# Substitutions in a nanobody against an EfeO-type cupredoxin-like protein

The target is an EfeO-type cupredoxin-like domain-containing protein from Pseudomonadota.

Target sequence: MKRAWLMVLALGLASANVLAEELPVYRLELKDGKLNPARLQVAAGKKFKIELVNSGKTPVEFESTPLRKEKVLGPGADSFVVIQPLSPGEYKFFDEFHMATAQGVIVAK

Starting nanobody (numbered sequentially, not by an antibody scheme): QVQLQESGGGLVQAGGSLRLSCAASGSSARRRAFGWYRQAPGKEREFVAGISSRGRTVYADSVKGRFTISRDNDTVYLQMNSLKPEDTAVYYCAALPQEGQRYGGPENYWGQGTQVTVSS

The two are predicted to dock like this:
Amino acid sequence: MKRAWLMVLALGLASANVLAEELPVYRLELKDGKLNPARLQVAAGKKFKIELVNSGKTPVEFESTPLRKEKVLGPGADSFVVIQPLSPGEYKFFDEFHMATAQGVIVAK
Amino acid sequence: QVQLQESGGGLVQAGGSLRLSCAASGSSARRRAFGWYRQAPGKEREFVAGISSRGRTVYADSVKGRFTISRDNDTVYLQMNSLKPEDTAVYYCAALPQEGQRYGGPENYWGQGTQVTVSS
């Protein structure tokens, strides 16, 4: 008599769905010298992505000296930057093509 | 303050080339971003090409692949190839505010412009 070993770990298929999304994503709109938002709150201690959108008719830039990042976008373009984990604090950024109005800060908490 | 003088405009046949120059003088000129803008009769001034203080370039879609912005210390250039009649305009050089500029200060310094005319 052969006993069915069909119980061999068929119940062990509680699959852990691996979440593909571990990278926080934030959005920054740059429009002809307007920043939205001008203060961007991010989680400290985690690598993250900022999606950049130029919805205007002029060039824009995300530039941050403390983060060593610079990304230039033509009118109507989209792009992104990936930023290494930050210690809690404030990290200035600016749009060099609209410096008089387009100065902002990333706030890591 | 920054003073800007454009040169190199003129009359050229369609398909031809011109090289515009923008001589920048004044304090901190080399630490600025620069742009070329143009204005055709009856139209708004539009962006053509830009170069950041660190040398990254950006172009309007209408000129990509035909125009090249570059800089050499205090001079900014616009090489214009494969010119079309719709490129006819007054071309302006602009020096943009430098890093550290006070919020709400003057935005741009502008040159007087140079005429580019492209005949068919």

All structures and binding effects described here come from computation, not experiment.

## Step 1: S52T/R56S/P106Y

In the binder's CDR2, S52 hydrogen-bonds to target E70, while R56 forms a salt bridge with E70 and lies against target V72. P106, in CDR3, only grazes target A100. Replacing them with threonine, serine and tyrosine is favored by the calculation, and this variant becomes the working design.

T52 keeps the hydrogen bond and adds packing against target E70, V72 and F97. S56 also hydrogen-bonds to E70, and Y106 covers target M99, A100 and Q103. Binder V58 gains contact with F97, although binder F47, Q101 and Y103 lose contacts. The added packing probably outweighs these losses, but no substitution can be credited alone.

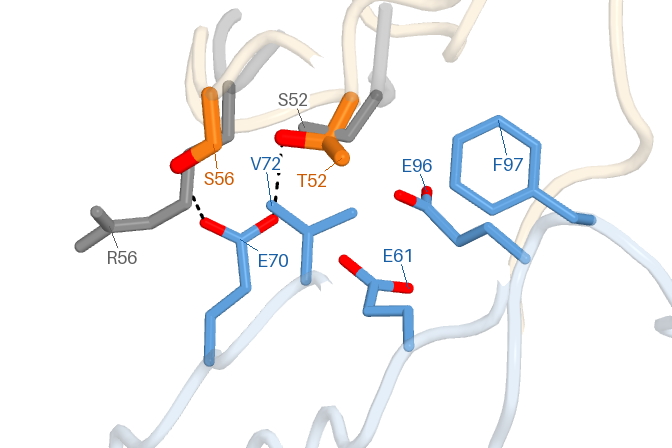
S52T and R56S beside target E70, V72 and F97, with old side chains in gray, new ones in orange and target residues in blue. These views use one predicted model apiece and draw its polar contacts as dashes; the discussion ignores those that don't recur across predictions.

## Step 2: G50N

G50, a CDR2 residue in marginal contact with target F97, becomes asparagine. The substitution is expected to hurt and is dropped. N50 rests against target P59 and F97, and binder A33 gains contact with F97. Added contact is not enough, perhaps because a polar amide is costly to bury against nonpolar side chains.

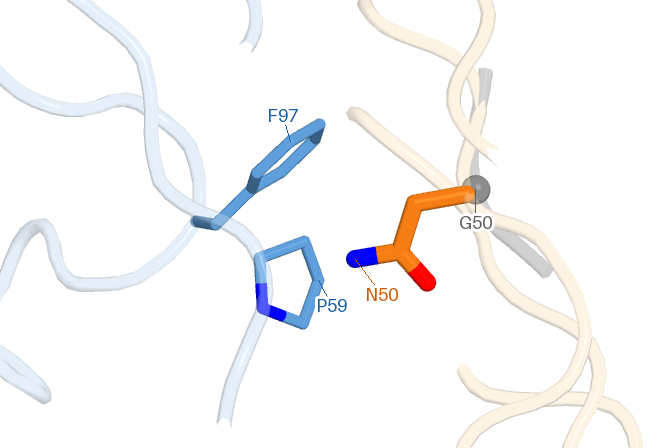
G50N with target P59 and F97.

## Step 3: R32N

Asparagine replaces R32, a CDR1 residue with no persistent target contact. The result is superior by the score, so N32 joins the working design. It has no lasting contact either. Elsewhere, binder F47 regains target P75 and binder Y106 loses target M99, shifts that do not clearly explain the gain.

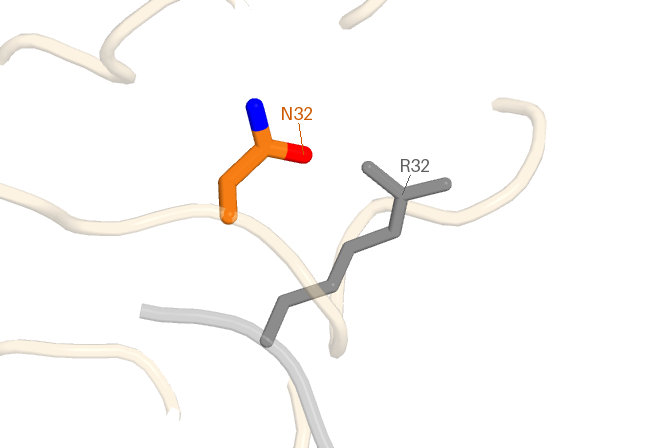
R32N, with no target residue near enough to draw.

## Step 4: E107H

In CDR3, E107 makes no stable contact with the target and is changed to histidine. The calculation is essentially indifferent, and E107 stays. H107 likewise finds no partner, consistent with a position outside the interface.

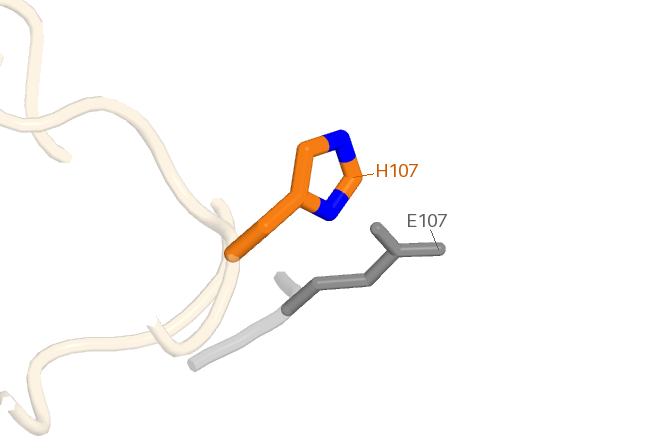
E107H, with no target residue in drawing range.

## Step 5: T52I/S53T

Binder T52 hydrogen-bonds to target E70 and touches F97, while its neighbor S53 makes hydrogen bonds to target E96, including through backbone. Changing them to isoleucine and threonine is expected to hurt greatly, and neither is kept.

I52 contacts target E61, E70, V72 and F97 but lacks the hydroxyl that bonded to E70. T53 preserves the bonds to E96, although binder A33 loses its contact there. Covering a carboxylate while removing its partner is a plausible cost, though the extra methyl at 53 may contribute.

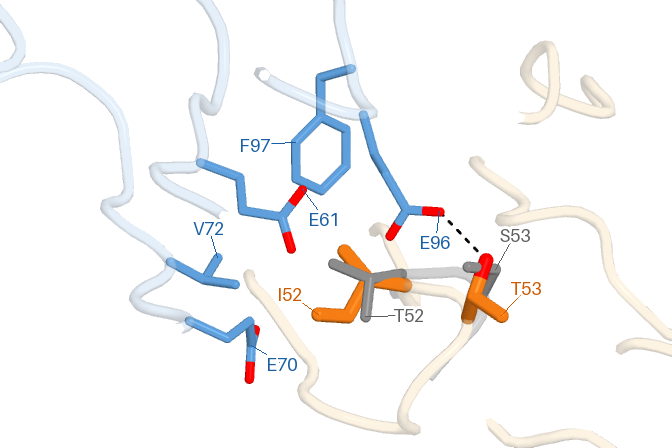
T52I and S53T among target E61, E70, V72, E96 and F97.

## Step 6: S53D/S56V

Aspartate replaces binder S53, the partner of target E96, and valine replaces S56, which hydrogen-bonds to target E70 and lies against V72. The pair is strongly disfavored by the calculation and is discarded.

D53 puts a negative charge beside E96 in place of the hydrogen bonds. V56 retains only the V72 contact, binder T52 loses its bond to E70, and binder R54 moves its salt bridge from target E63 to E70. Repulsion and lost hydrogen bonds probably both matter.

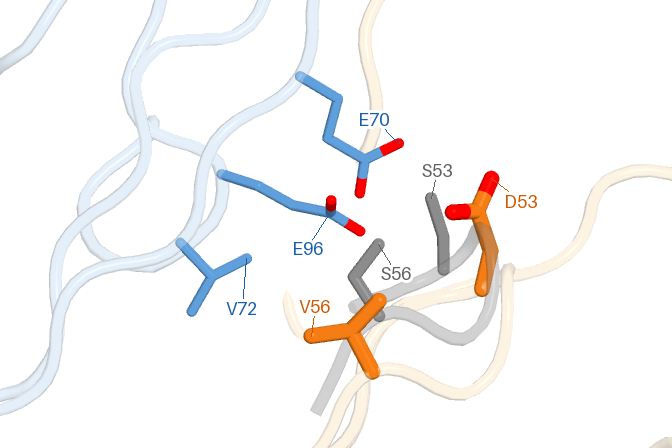
S53D and S56V near target E70, V72 and E96.

## Step 7: S53A/S56A

The same binder serines, bonded to target E96 and E70 respectively, both become alanine. By the score this is far inferior to the working design, which keeps its serines.

A53 scarcely reaches E96, and A56 touches V72 without bonding to E70. New CDR3 contacts with target M99 and T65 do not compensate. Since alanine adds neither bulk nor charge, the result suggests that at least one of the two hydroxyls is important.

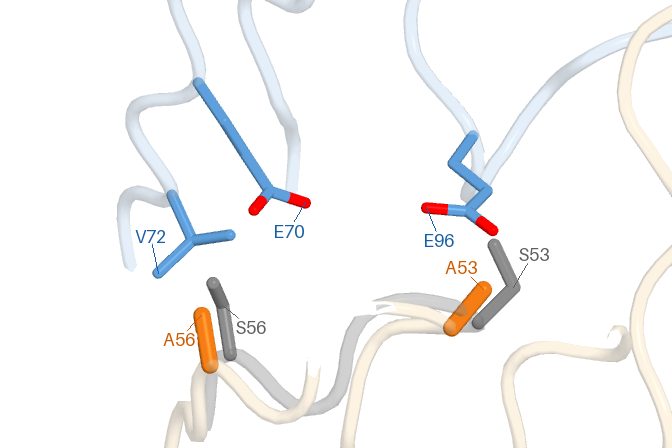
S53A and S56A with target E70, V72 and E96.

## Step 8: G50I/T52G

Binder G50, which brushes target F97, becomes isoleucine, while T52, which contacts target E70 and F97, becomes glycine. The calculation heavily disfavors the combination, and it is set aside. No reliable bound arrangement emerges, so new contacts cannot be assigned. Crowding at 50 and loss of the hydroxyl at 52 are both possible causes.

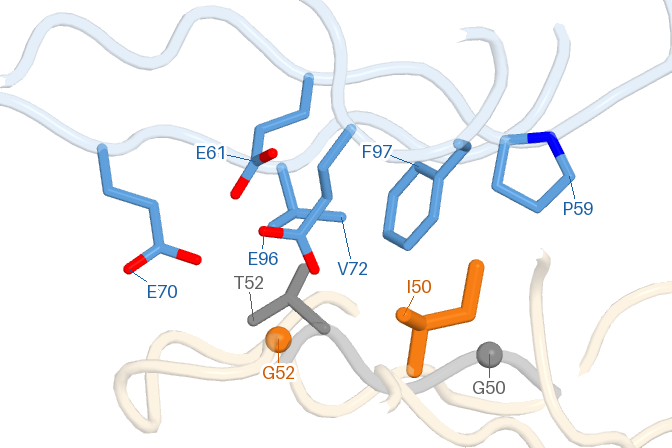
G50I and T52G, with target residues including P59, E70 and F97.

## Step 9: S56F/L96W

Aromatic side chains replace binder S56, next to target E70 and V72, and CDR3 residue L96, which rests on target F97. Together they are expected to hurt badly and are not retained. The binder's placement becomes uncertain. The rings may be too large for these sites, and phenylalanine cannot supply the serine's hydrogen bond.

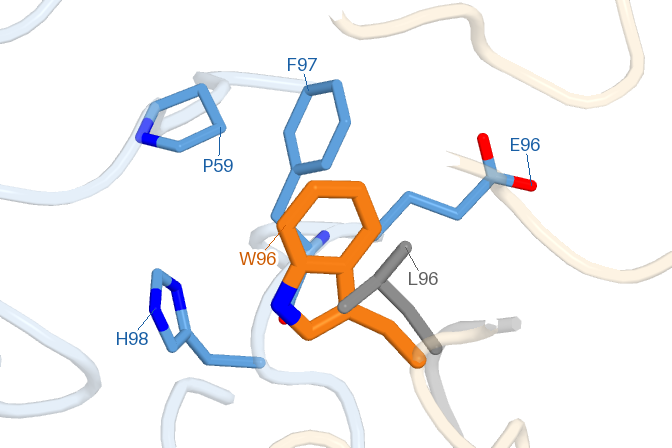
L96W laid onto the earlier design's pose, near target P59, E96, F97 and H98.

## Step 10: E99S

Binder E99, in CDR3, has only slight contact with target M99 and is shortened to serine. The variant is about level by the score and is not adopted. S99 has no regular target partner, so the glutamate's light contact seems to contribute little.

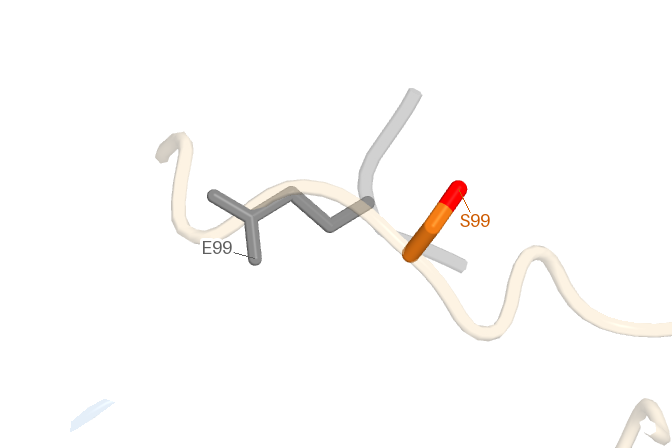
E99S, with no target residue close enough to show.

## Step 11: Q101W

Tryptophan replaces binder Q101, which has no sustained target contact in the working design. This is expected to make little difference, and Q101 remains. W101 does settle against target M99 and A100, but the contacts do not reveal why this brings no predicted benefit.

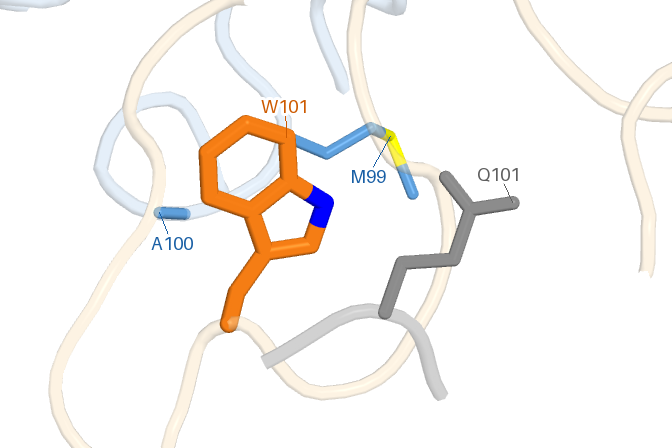
Q101W beside target M99 and A100, with the old binder laid onto the new pose.

## Step 12: R54Y

In CDR2, R54 forms a salt bridge with target E63 and lies along target E70. Tyrosine at this position is far inferior by the score, so arginine stays. Y54 touches E63 but cannot pair with its charge, and the E70 contact disappears. This single substitution suggests that the acidic patch rewards a positive side chain.

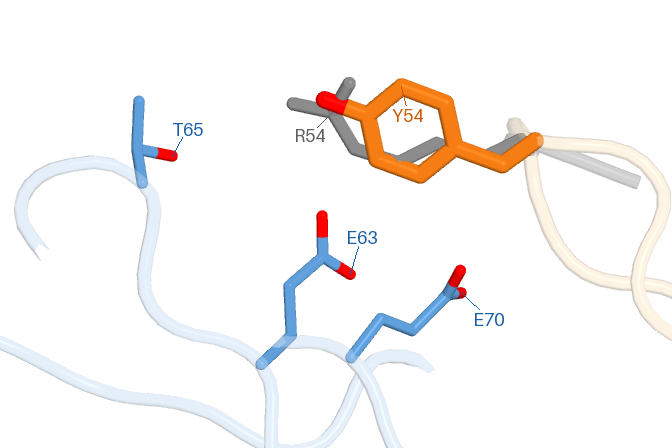
R54Y with target E63, T65 and E70.

## Step 13: R54Y/T57L

Tyrosine again replaces binder R54, the partner of target E63 and E70, now with leucine in place of T57, which skims target V72. Relative to the working design, the pair is disfavored by the calculation and is dropped.

Y54 contacts both glutamates without a salt bridge, and L57 remains peripheral. Binder T52 gains packing with target V72, as do binder P97 and Y106 with target M99. These additions may explain why the penalty is milder than for R54Y alone.

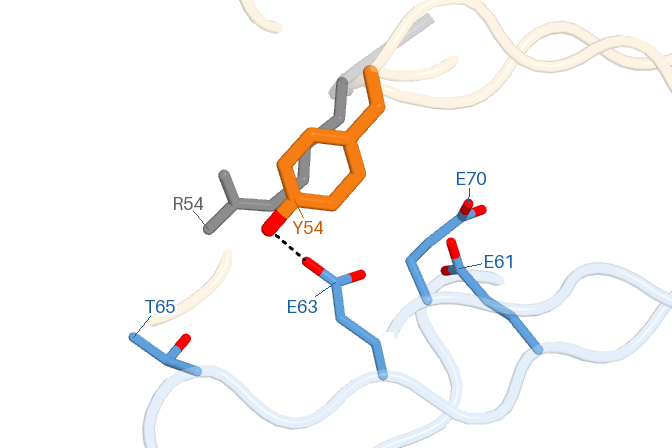
R54Y near target E61, E63, T65 and E70.

## Step 14: T57Y

Binder T57, only just in reach of target V72, is changed to tyrosine. The substitution is expected to hurt, and threonine is retained. Y57 makes the same marginal contact, so the interface offers no evident explanation.

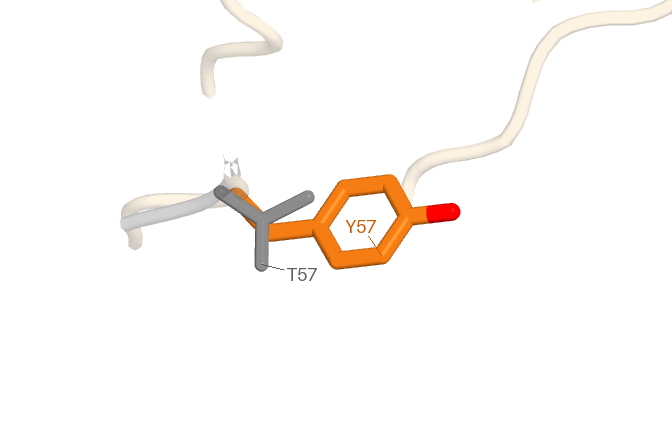
T57Y, with no target residue near enough to appear.

## Step 15: I51F/L96F

Phenylalanine replaces both I51 in CDR2, which grazes target F97, and L96 in CDR3, which sits against it. The variant is much inferior by the score and is not carried forward. Its binding geometry is too uncertain to interpret. As with L96W, a ring at 96 may crowd F97, although I51F could also be responsible.

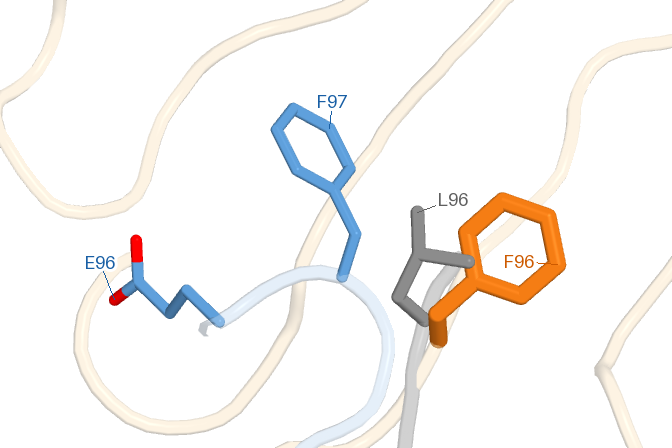
L96F laid onto the earlier design's pose, beside target E96 and F97.

## Step 16: T52H/Q98V

Histidine replaces binder T52, which bonds to target E70 and touches F97, and valine replaces binder Q98, at the fringe of target M99. The calculation strongly disfavors this pair, leaving the working design unchanged. No dependable pose is found. A poor fit of the ring at 52 would agree with a preference for a small hydroxyl residue there, but Q98V is not tested separately.

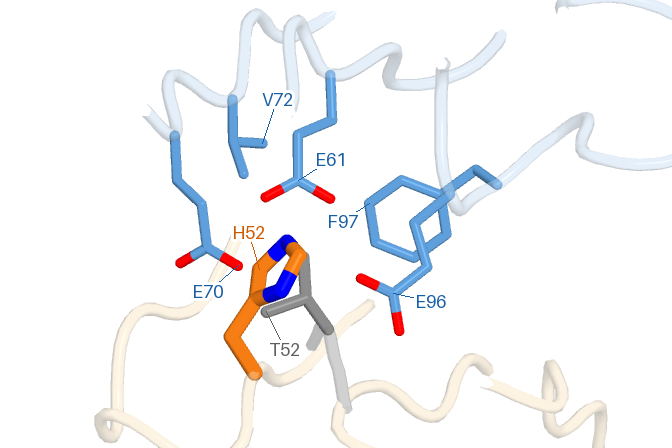
T52H amid target E61, E70, V72, E96 and F97.

## Step 17: I51T/L96F

Binder I51, lightly touching target F97, becomes threonine, and L96, packed against the same ring, becomes phenylalanine. This is expected to hurt severely, and both are discarded. The complex is again poorly defined. L96F fares badly whether residue 51 grows or shrinks, which casts suspicion on it, although both variants also lose I51.

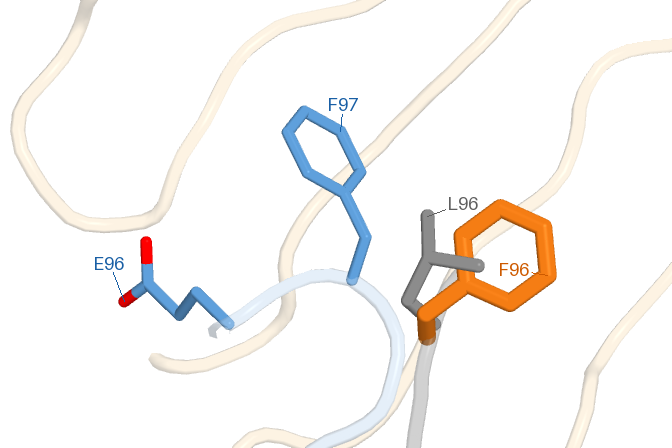
L96F placed on the earlier design's pose, with target E96 and F97.

## Step 18: L96V/P97A

Valine replaces binder L96, which lies on target F97, and alanine replaces binder P97, which brushes target E96 and M99. The pair is strongly favored by the calculation and enters the working design.

V96 contacts both F97 and M99, while A97 has no consistent target contact. Binder Y106 regains M99. In the framework, Y37 now meets target T58, and E44 forms a salt bridge with target K57. A shorter side chain and release of the proline's constraint may let the nanobody seat more fully, but their contributions cannot be separated.

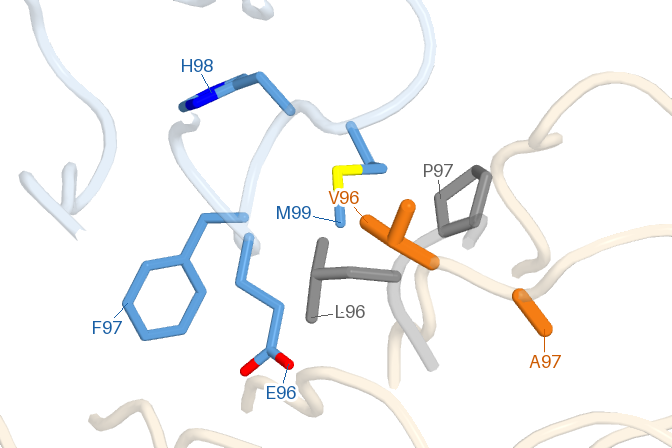
L96V and P97A beside target E96, F97, H98 and M99.

## The resulting design

The best design overall carries R32N/S52T/R56S/L96V/P97A/P106Y. It is far superior to the starting nanobody by the score, and its interface is predicted with confidence.

Final sequence: QVQLQESGGGLVQAGGSLRLSCAASGSSARRNAFGWYRQAPGKEREFVAGITSRGSTVYADSVKGRFTISRDNDTVYLQMNSLKPEDTAVYYCAAVAQEGQRYGGYENYWGQGTQVTVSS

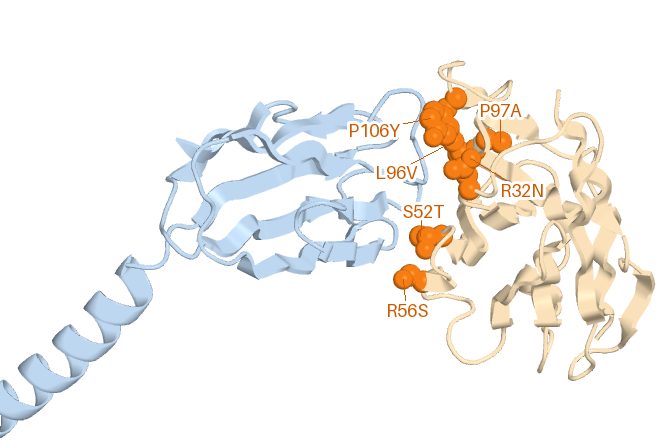
The whole final complex, with the target in pale blue, the binder in pale orange and side chains that differ from the start as orange spheres.

## What this target wants from a binder

The predictions favor a CDR2 that meets the target's glutamates with small hydroxyl side chains and a positive charge. Binder T52 and S56 hydrogen-bond to target E70, and S53 to target E96. Binder R54 supplies a salt bridge, to E63 in earlier working designs and E70 in the final one.

Around target F97, the calculation prefers compact side chains, as in binder A33, T52, V58 and V96, with glycine at 50. The benefit of V96 is seen only together with A97. Aromatic residues fit farther out, with binder Y106 on target M99 and A100, F47 on target P59 and P75, and Y37 on target T58. Binder E44 adds a charge pair with target K57.

The predictions argue against stripping the CDR2 hydroxyls, placing an acid next to target E96, trading binder R54 for tyrosine, or enlarging binder positions 50 and 96, though much of this evidence comes from paired substitutions. Tyrosine at 57 is also disfavored, while the changes tried at binder 99, 101 and 107 are about neutral. More contact alone is not expected to strengthen binding unless size and polarity also suit the site.